Researcher: The target is a cystatin-type domain of rat kininogen-1: CNDESLFQAVDTALKKYNAGLKSGNQFVLYQVTEGTKKDGSKTFYSFKYQIKEGNCSVQSGFAWQDCDFKDAEEAATGECTATLEKRRNNKFSIATQICNITPGK

The starting binder is a nanobody: EVQLVESGGGVVQPGGSLRLSCAASGFFIYFSAMYWYRQAAGIERELIATIGTDGSTNYVDSVKGRFTISRDNSENTMYLQMNSLRAEDTGLYYCARSRKAKPGGDYWGQGTLVTVSS

Predicted structure:
Amino acid sequence: CNDESLFQAVDTALKKYNAGLKSGNQFVLYQVTEGTKKDGSKTFYSFKYQIKEGNCSVQSGFAWQDCDFKDAEEAATGECTATLEKRRNNKFSIATQICNITPGK
Amino acid sequence: EVQLVESGGGVVQPGGSLRLSCAASGFFIYFSAMYWYRQAAGIERELIATIGTDGSTNYVDSVKGRFTISRDNSENTMYLQMNSLRAEDTGLYYCARSRKAKPGGDYWGQGTLVTVSS
Repeated sequence: CNDESLFQAVDTALKKYNAGLKSGNQFVLYQVTEGTKKDGSKTFYSFKYQIKEGNCSVQSGFAWQDCDFKDAEEAATGECTATLEKRRNNKFSIATQICNITPGK
Repeated sequence: EVQLVESGGGVVQPGGSLRLSCAASGFFIYFSAMYWYRQAAGIERELIATIGTDGSTNYVDSVKGRFTISRDNSENTMYLQMNSLRAEDTGLYYCARSRKAKPGGDYWGQGTLVTVSS
């Protein structure tokens, strides 16, 4: 099952994570797990996602979508958990996000 | 690891239809620019259809109006619907992914053979 809003939330979360990096390479989305949607007075998306270090600098101007993965043995990997609130016009605000990064070899 | 697997090729008569599939693993096609190429014997691969990250599509004139590129994000699969097939459409069809950060670093699947013959 595909929920376009979930993918948009994941994109928002990863772009925010990458924007916080001071140096090095952007991380690229590898997998999304455990995505849920909670509807109420506000709509929230909660998910886990896996990332791997990409081959483009955080200063390159490319979005993570335009970067390839770095070689698997060298790439750092990450496990992230996030909850985002869906706003109007498919905009999202981040309620929580935590990423745990494992360095590459 | 990133893999692309083409399928759906076969033998079909002129005027017939086939739907090719490109199953992706190791990345999400929703976020990727994806291409279809074909290669006839003795000819270089020809780009025939593209679908961009924004969902926009482009086709070469020889297939425009007959072929339709699409994707199914829930199956992580791209498709090429081929209608009104002609003998000159015979060839090995490949899907590929490309990224702006690494021009010329396209990834190619193994290909699926399409034969249009009477």

Where do they meet?

Modeller: All structures and binding outcomes here are computed, not measured. Numbering is sequential along each chain, without an antibody scheme. The binder's CDR1 loop covers a largely hydrophobic patch around target Phe7, Leu29 and Trp64, while CDR3 meets target Phe62 and the acidic Asp66 and Asp68.

Researcher: What do Y30R, A101N and K102N do together?

Modeller: Binder Tyr30 rests on target Glu4 and Phe7. In CDR3, Ala101 touches target Phe62 and shares a backbone hydrogen bond with Asp66, while Lys102 grazes target Asn55 and Asp68. The design scores about level with the start, which remains the running best. In a different pose, Arg30 keeps both partners and adds a salt bridge to Glu4, Asn101 disengages, and Asn102 hydrogen-bonds to target Asp71. Gains and losses may cancel.

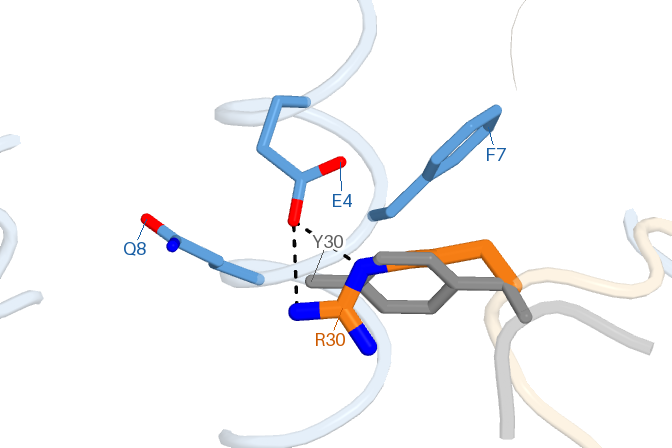
Y30R is shown with the old side chain gray, the new one orange, and target Glu4, Phe7 and Gln8 blue. Only one of the repeated predictions is pictured each time, with dashes for its possible hydrogen bonds; the text counts only contacts that most of the models share.

Researcher: And Y30M alone?

Modeller: This removes the ring lying against target Glu4 and Phe7, and is predicted to impair binding. No reliable pose emerges. Flexible methionine may replace a flat ring poorly.

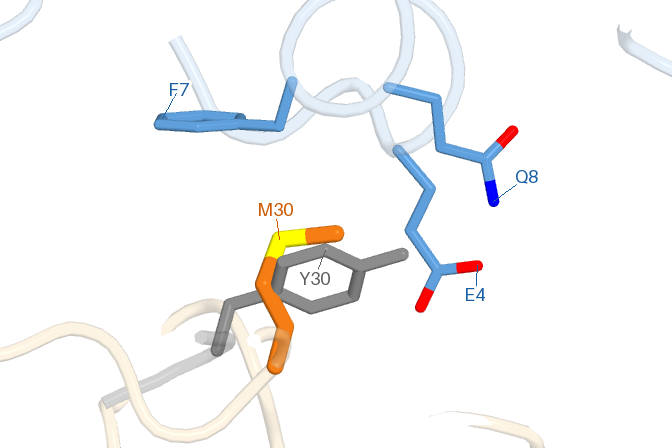
Y30M is shown with target Glu4, Phe7 and Gln8.

Researcher: What about A33T in CDR1?

Modeller: Ala33 has no lasting target contact, and predicted binding is essentially unchanged. Thr33 makes none either, which may explain the tolerance despite some contacts shifting elsewhere. The substitution is not kept.

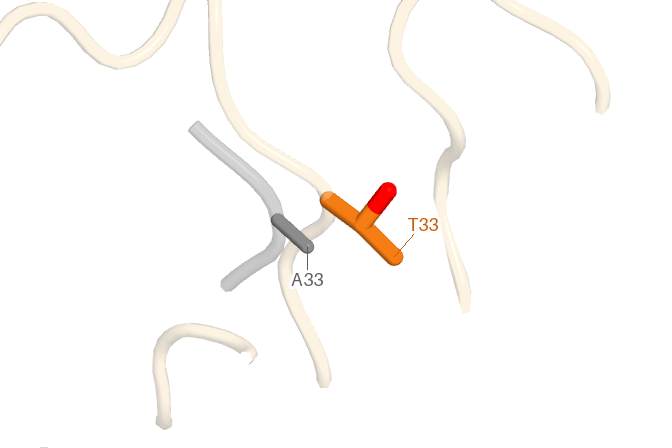
A33T is shown with no target residue close enough to draw.

Researcher: How does F28L fare?

Modeller: Phe28 in CDR1 nestles against target Phe7, Leu29, Gln31 and Val32. The design scores below the running best and cannot be placed confidently. Leucine is hydrophobic but perhaps too small to span this patch.

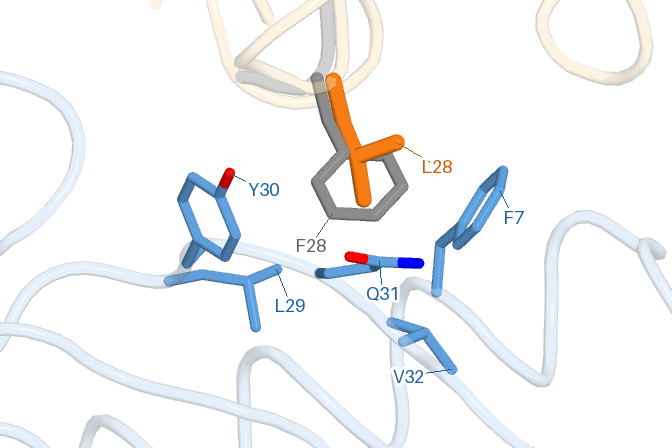
F28L is shown with target Phe7, Leu29, Tyr30, Gln31 and Val32.

Researcher: And K100L in CDR3?

Modeller: Lys100 lies along target Phe62 and Asp66. The leucine version is a poorer predicted binder, with an uncertain pose. Losing a positive charge beside an acidic stretch is a plausible cause.

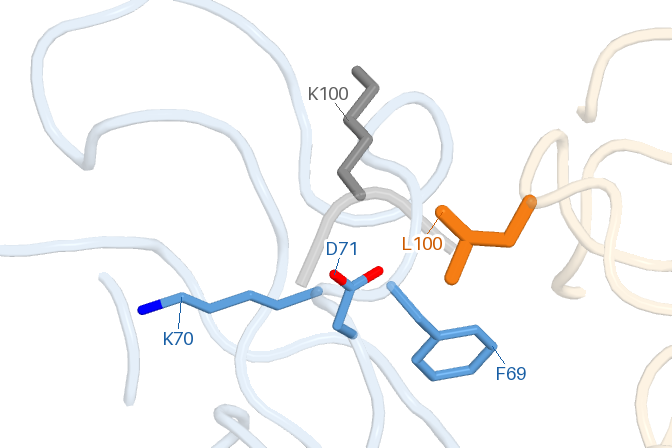
K100L is shown with target Phe69, Lys70 and Asp71, the old binder overlaid on the new pose.

Researcher: What does D106L do?

Modeller: Asp106, in CDR3, has no stable target partner. The design scores much like the running best and is set aside. Leu106 also stays off the target. Elsewhere, changes include a new salt bridge from binder Lys100 to target Asp66, perhaps offset by binder Arg99 losing its hydrogen bonds to the target backbone.

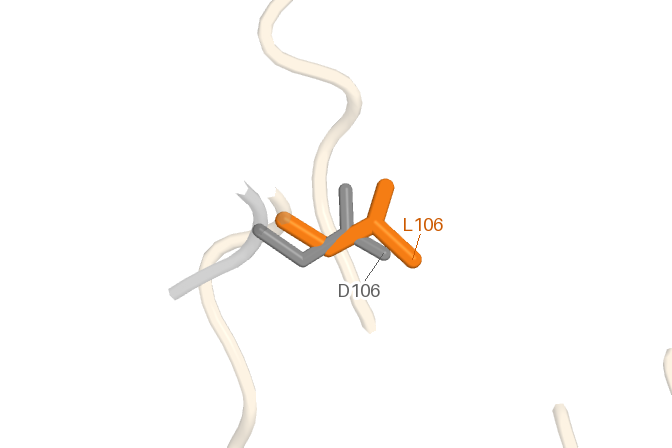
D106L is shown with no target residue nearby.

Researcher: What about K100R?

Modeller: This replaces the lysine touching target Phe62 and Asp66. Predicted binding hardly changes, so lysine stays. Arg100 retains only the Asp66 contact, suggesting that positive charge matters more here than touching Phe62.

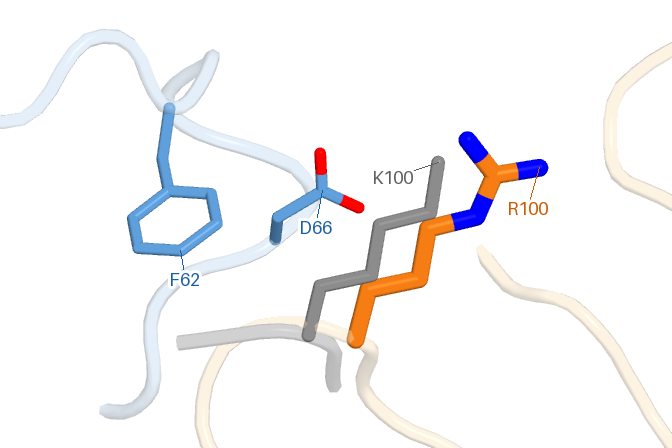
K100R is shown with target Phe62 and Asp66.

Researcher: And A101E?

Modeller: Ala101 sits against target Phe62 and bonds to the Asp66 backbone. Glutamate is predicted to impair binding, leaving no dependable pose. The target's nearby aspartates may repel it.

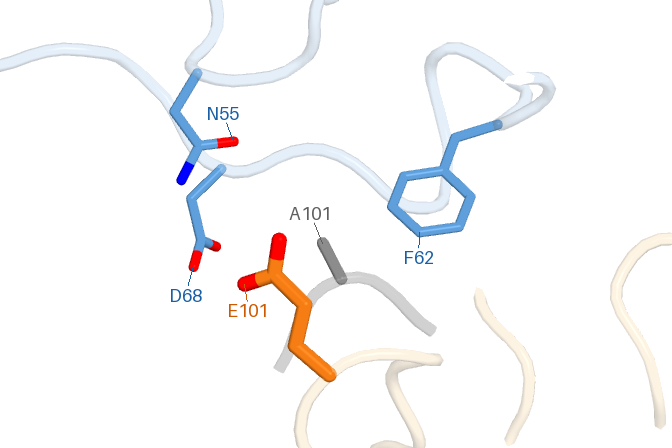
A101E is shown with target Asn55, Phe62 and Asp68, the old binder overlaid on the new pose.

Researcher: How do S32Y, S98E and K102R fare together?

Modeller: Ser32 in CDR1 and Ser98 in CDR3 lack steady target contacts, and Lys102 only brushes target Asn55 and Asp68. This is a better predicted binder and becomes the running best. Tyr32 now leans on target Gln65, while Glu98 and Arg102 have no steady partners and binder Arg99 loses its hydrogen bonds to the target backbone. The added ring may help, but the three effects cannot be separated.

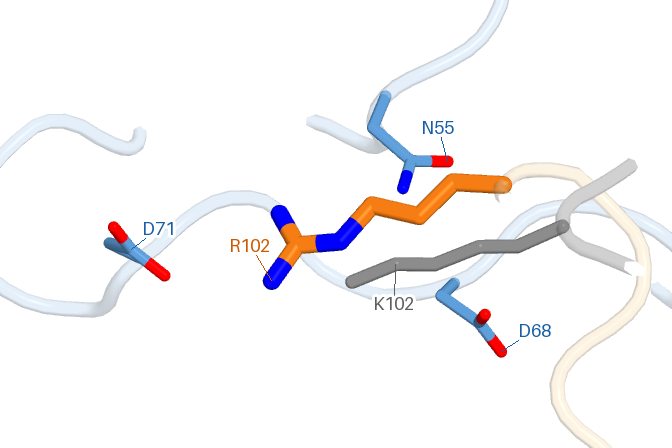
K102R is shown with target Asn55, Asp68 and Asp71.

Researcher: On that background, what does Y30W do?

Modeller: Binder Tyr30 still contacts target Glu4 and Phe7. The design scores far below the running best, with no trustworthy pose. The larger ring may not fit.

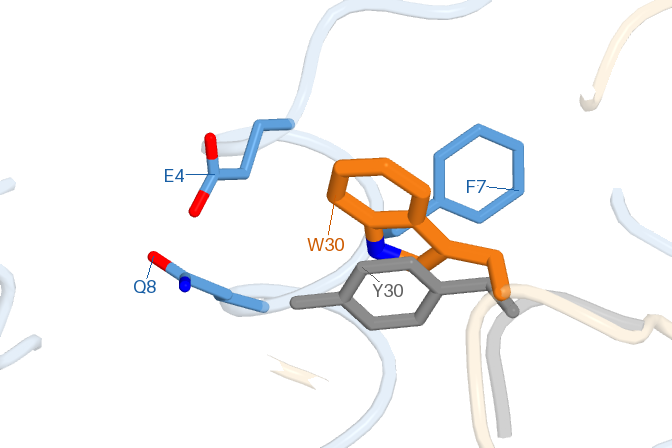
Y30W is shown with target Glu4, Phe7 and Gln8.

Researcher: And Y30S?

Modeller: Serine replaces the same ring beside target Glu4 and Phe7, giving a much poorer predicted binder. Its placement is unresolved, but serine presumably offers too little surface to cover Phe7.

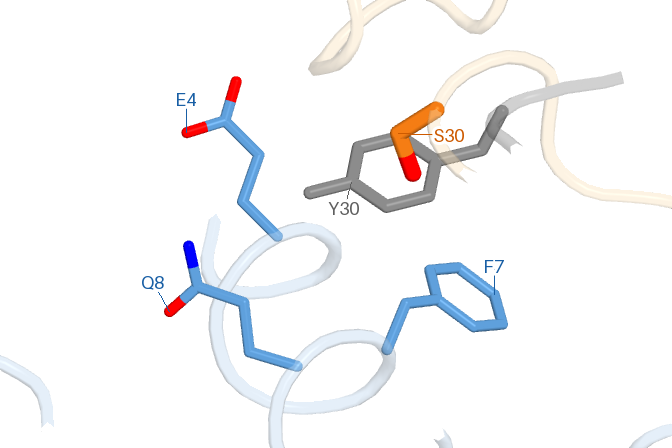
Y30S is shown with target Glu4, Phe7 and Gln8.

Researcher: What does D106L do in the present running best?

Modeller: Asp106 again has no steady target contact. This time the substitution is predicted to improve binding and is carried forward. Leu106 gains no partner, so contacts do not explain it. Removing a negative charge might matter more now that the loop carries Glu98.

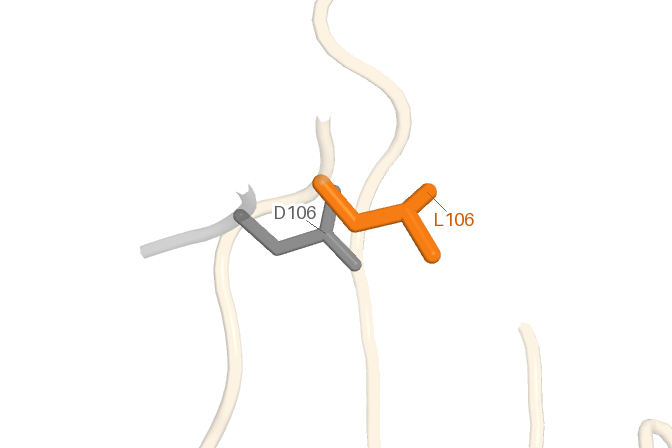
D106L is shown with no target residue within drawing range.

Researcher: How about K100V?

Modeller: Lys100 now touches just target Asp66. The design is probably a poorer predicted binder and is not kept. Val100 still reaches Asp66, but among other shifts, binder Glu98 comes close to that like charge and binder Arg97 loses its salt bridge to target Asp68. This fits a preference for positive charge at position 100.

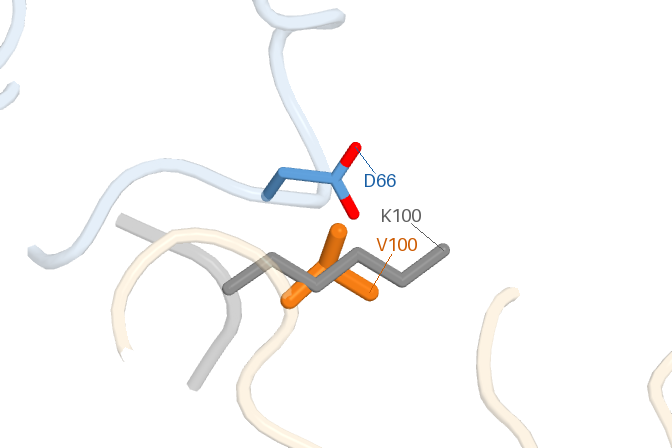
K100V is shown with target Asp66.

Researcher: What about Y32S, E98A and R102Y together?

Modeller: In the running best, Tyr32 lies against target Gln65 and hydrogen-bonds to its backbone, Glu98 has no steady partner, and Arg102 skims target Asn55 and Asp68. The design scores below it. Ser32 and Ala98 make no lasting contact, while Tyr102 touches both Asn55 and Asp68, hydrogen-bonding to Asn55. Losing the Tyr32 ring or the Arg102 charge could outweigh that gain, though neither is isolated.

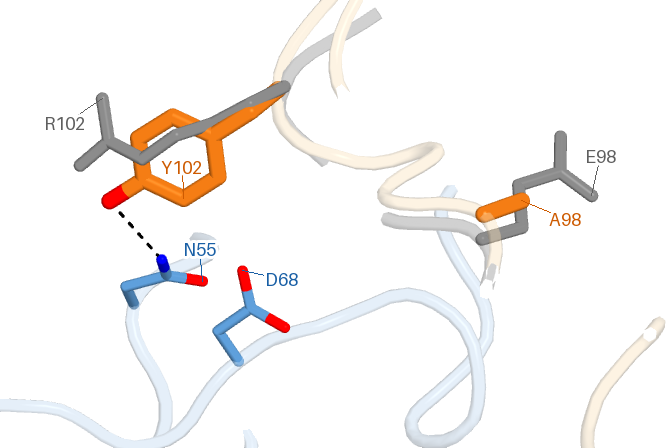
R102Y and E98A are shown with target Asn55 and Asp68.

Researcher: And G26S in CDR1?

Modeller: Gly26 makes only glancing contact with target Leu29, Tyr30 and Phe69. The design scores above the running best and replaces it. Ser26 settles against the target's Tyr30, although binder Arg97 loses its salt bridge to target Asp68. The small side chain plausibly fills a gap.

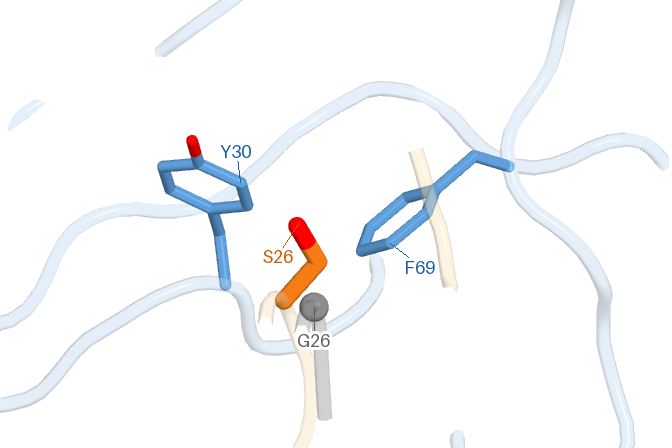
G26S is shown with target Tyr30 and Phe69.

Researcher: What does Y30V do?

Modeller: Binder Tyr30 touches target Glu4 and Phe7 and now also hydrogen-bonds to Gln8. Valine is predicted to impair binding. It retains only Phe7, probably because it lacks tyrosine's reach and hydroxyl.

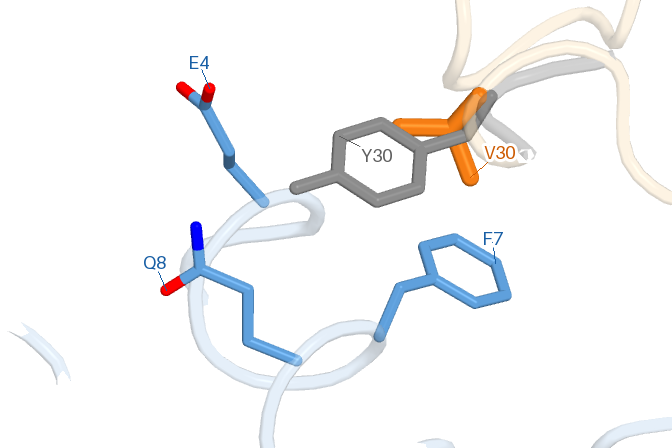
Y30V is shown with target Glu4, Phe7 and Gln8.

Researcher: And F28L, F31T and Y32T together?

Modeller: Phe28 covers target Phe7, Leu29, Gln31 and Val32; Phe31 meets target Phe7, Asp11, Leu29, Trp64 and Gln65; and Tyr32 holds target Gln65. The result is a far poorer predicted binder with no credible pose. Removing these rings likely strips away much of CDR1's packing. F28L was unfavorable alone in the starting design, but each substitution's share here is unknown.

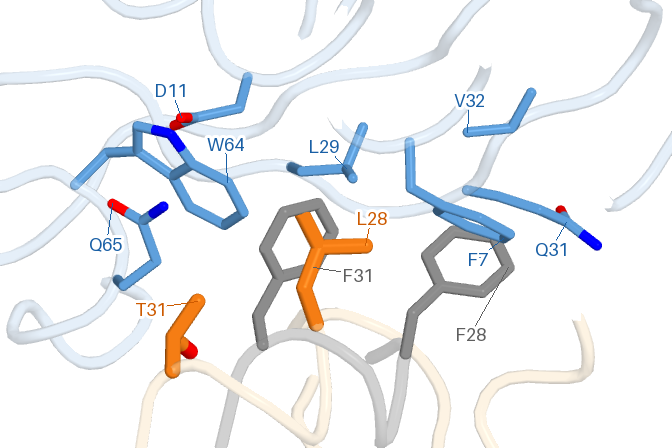
F28L and F31T are shown with target Phe7, Asp11, Leu29, Gln31, Val32, Trp64 and Gln65.

Researcher: Which design is best overall?

Modeller: The one carrying G26S, S32Y, S98E, K102R and D106L. It scores far above the start, and its interface is predicted with moderate confidence. Its sequence is: EVQLVESGGGVVQPGGSLRLSCAASSFFIYFYAMYWYRQAAGIERELIATIGTDGSTNYVDSVKGRFTISRDNSENTMYLQMNSLRAEDTGLYYCARERKARPGGLYWGQGTLVTVSS

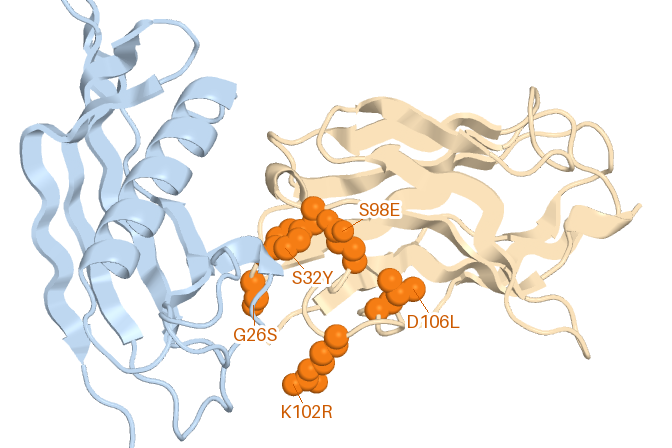
The final complex is shown with the target pale blue, the binder pale orange, and side chains that differ from the start as orange spheres.

Researcher: What does this target want from a binder?

Modeller: The predictions favor an aromatic CDR1, with Phe28 and Phe31 over target Phe7 and Leu29, Tyr30 against the target helix at Glu4, Phe7 and Gln8, and Tyr32 on target Gln65, though positions 31 and 32 are never changed alone. They also favor serine over glycine at binder position 26, beside target Tyr30.

In CDR3, they favor positive side chains facing the acidic stretch: lysine or arginine at 100 beside target Asp66, with Arg99 and Arg102 forming salt bridges to target Asp68 in the final model. Leucine at binder position 106 is favored only after the joint change at 32, 98 and 102, so a neutral substitution can merit another look on a new background.

They disfavor leucine at binder position 28, methionine, valine and especially tryptophan or serine at 30, leucine and probably valine at 100, and glutamate at 101.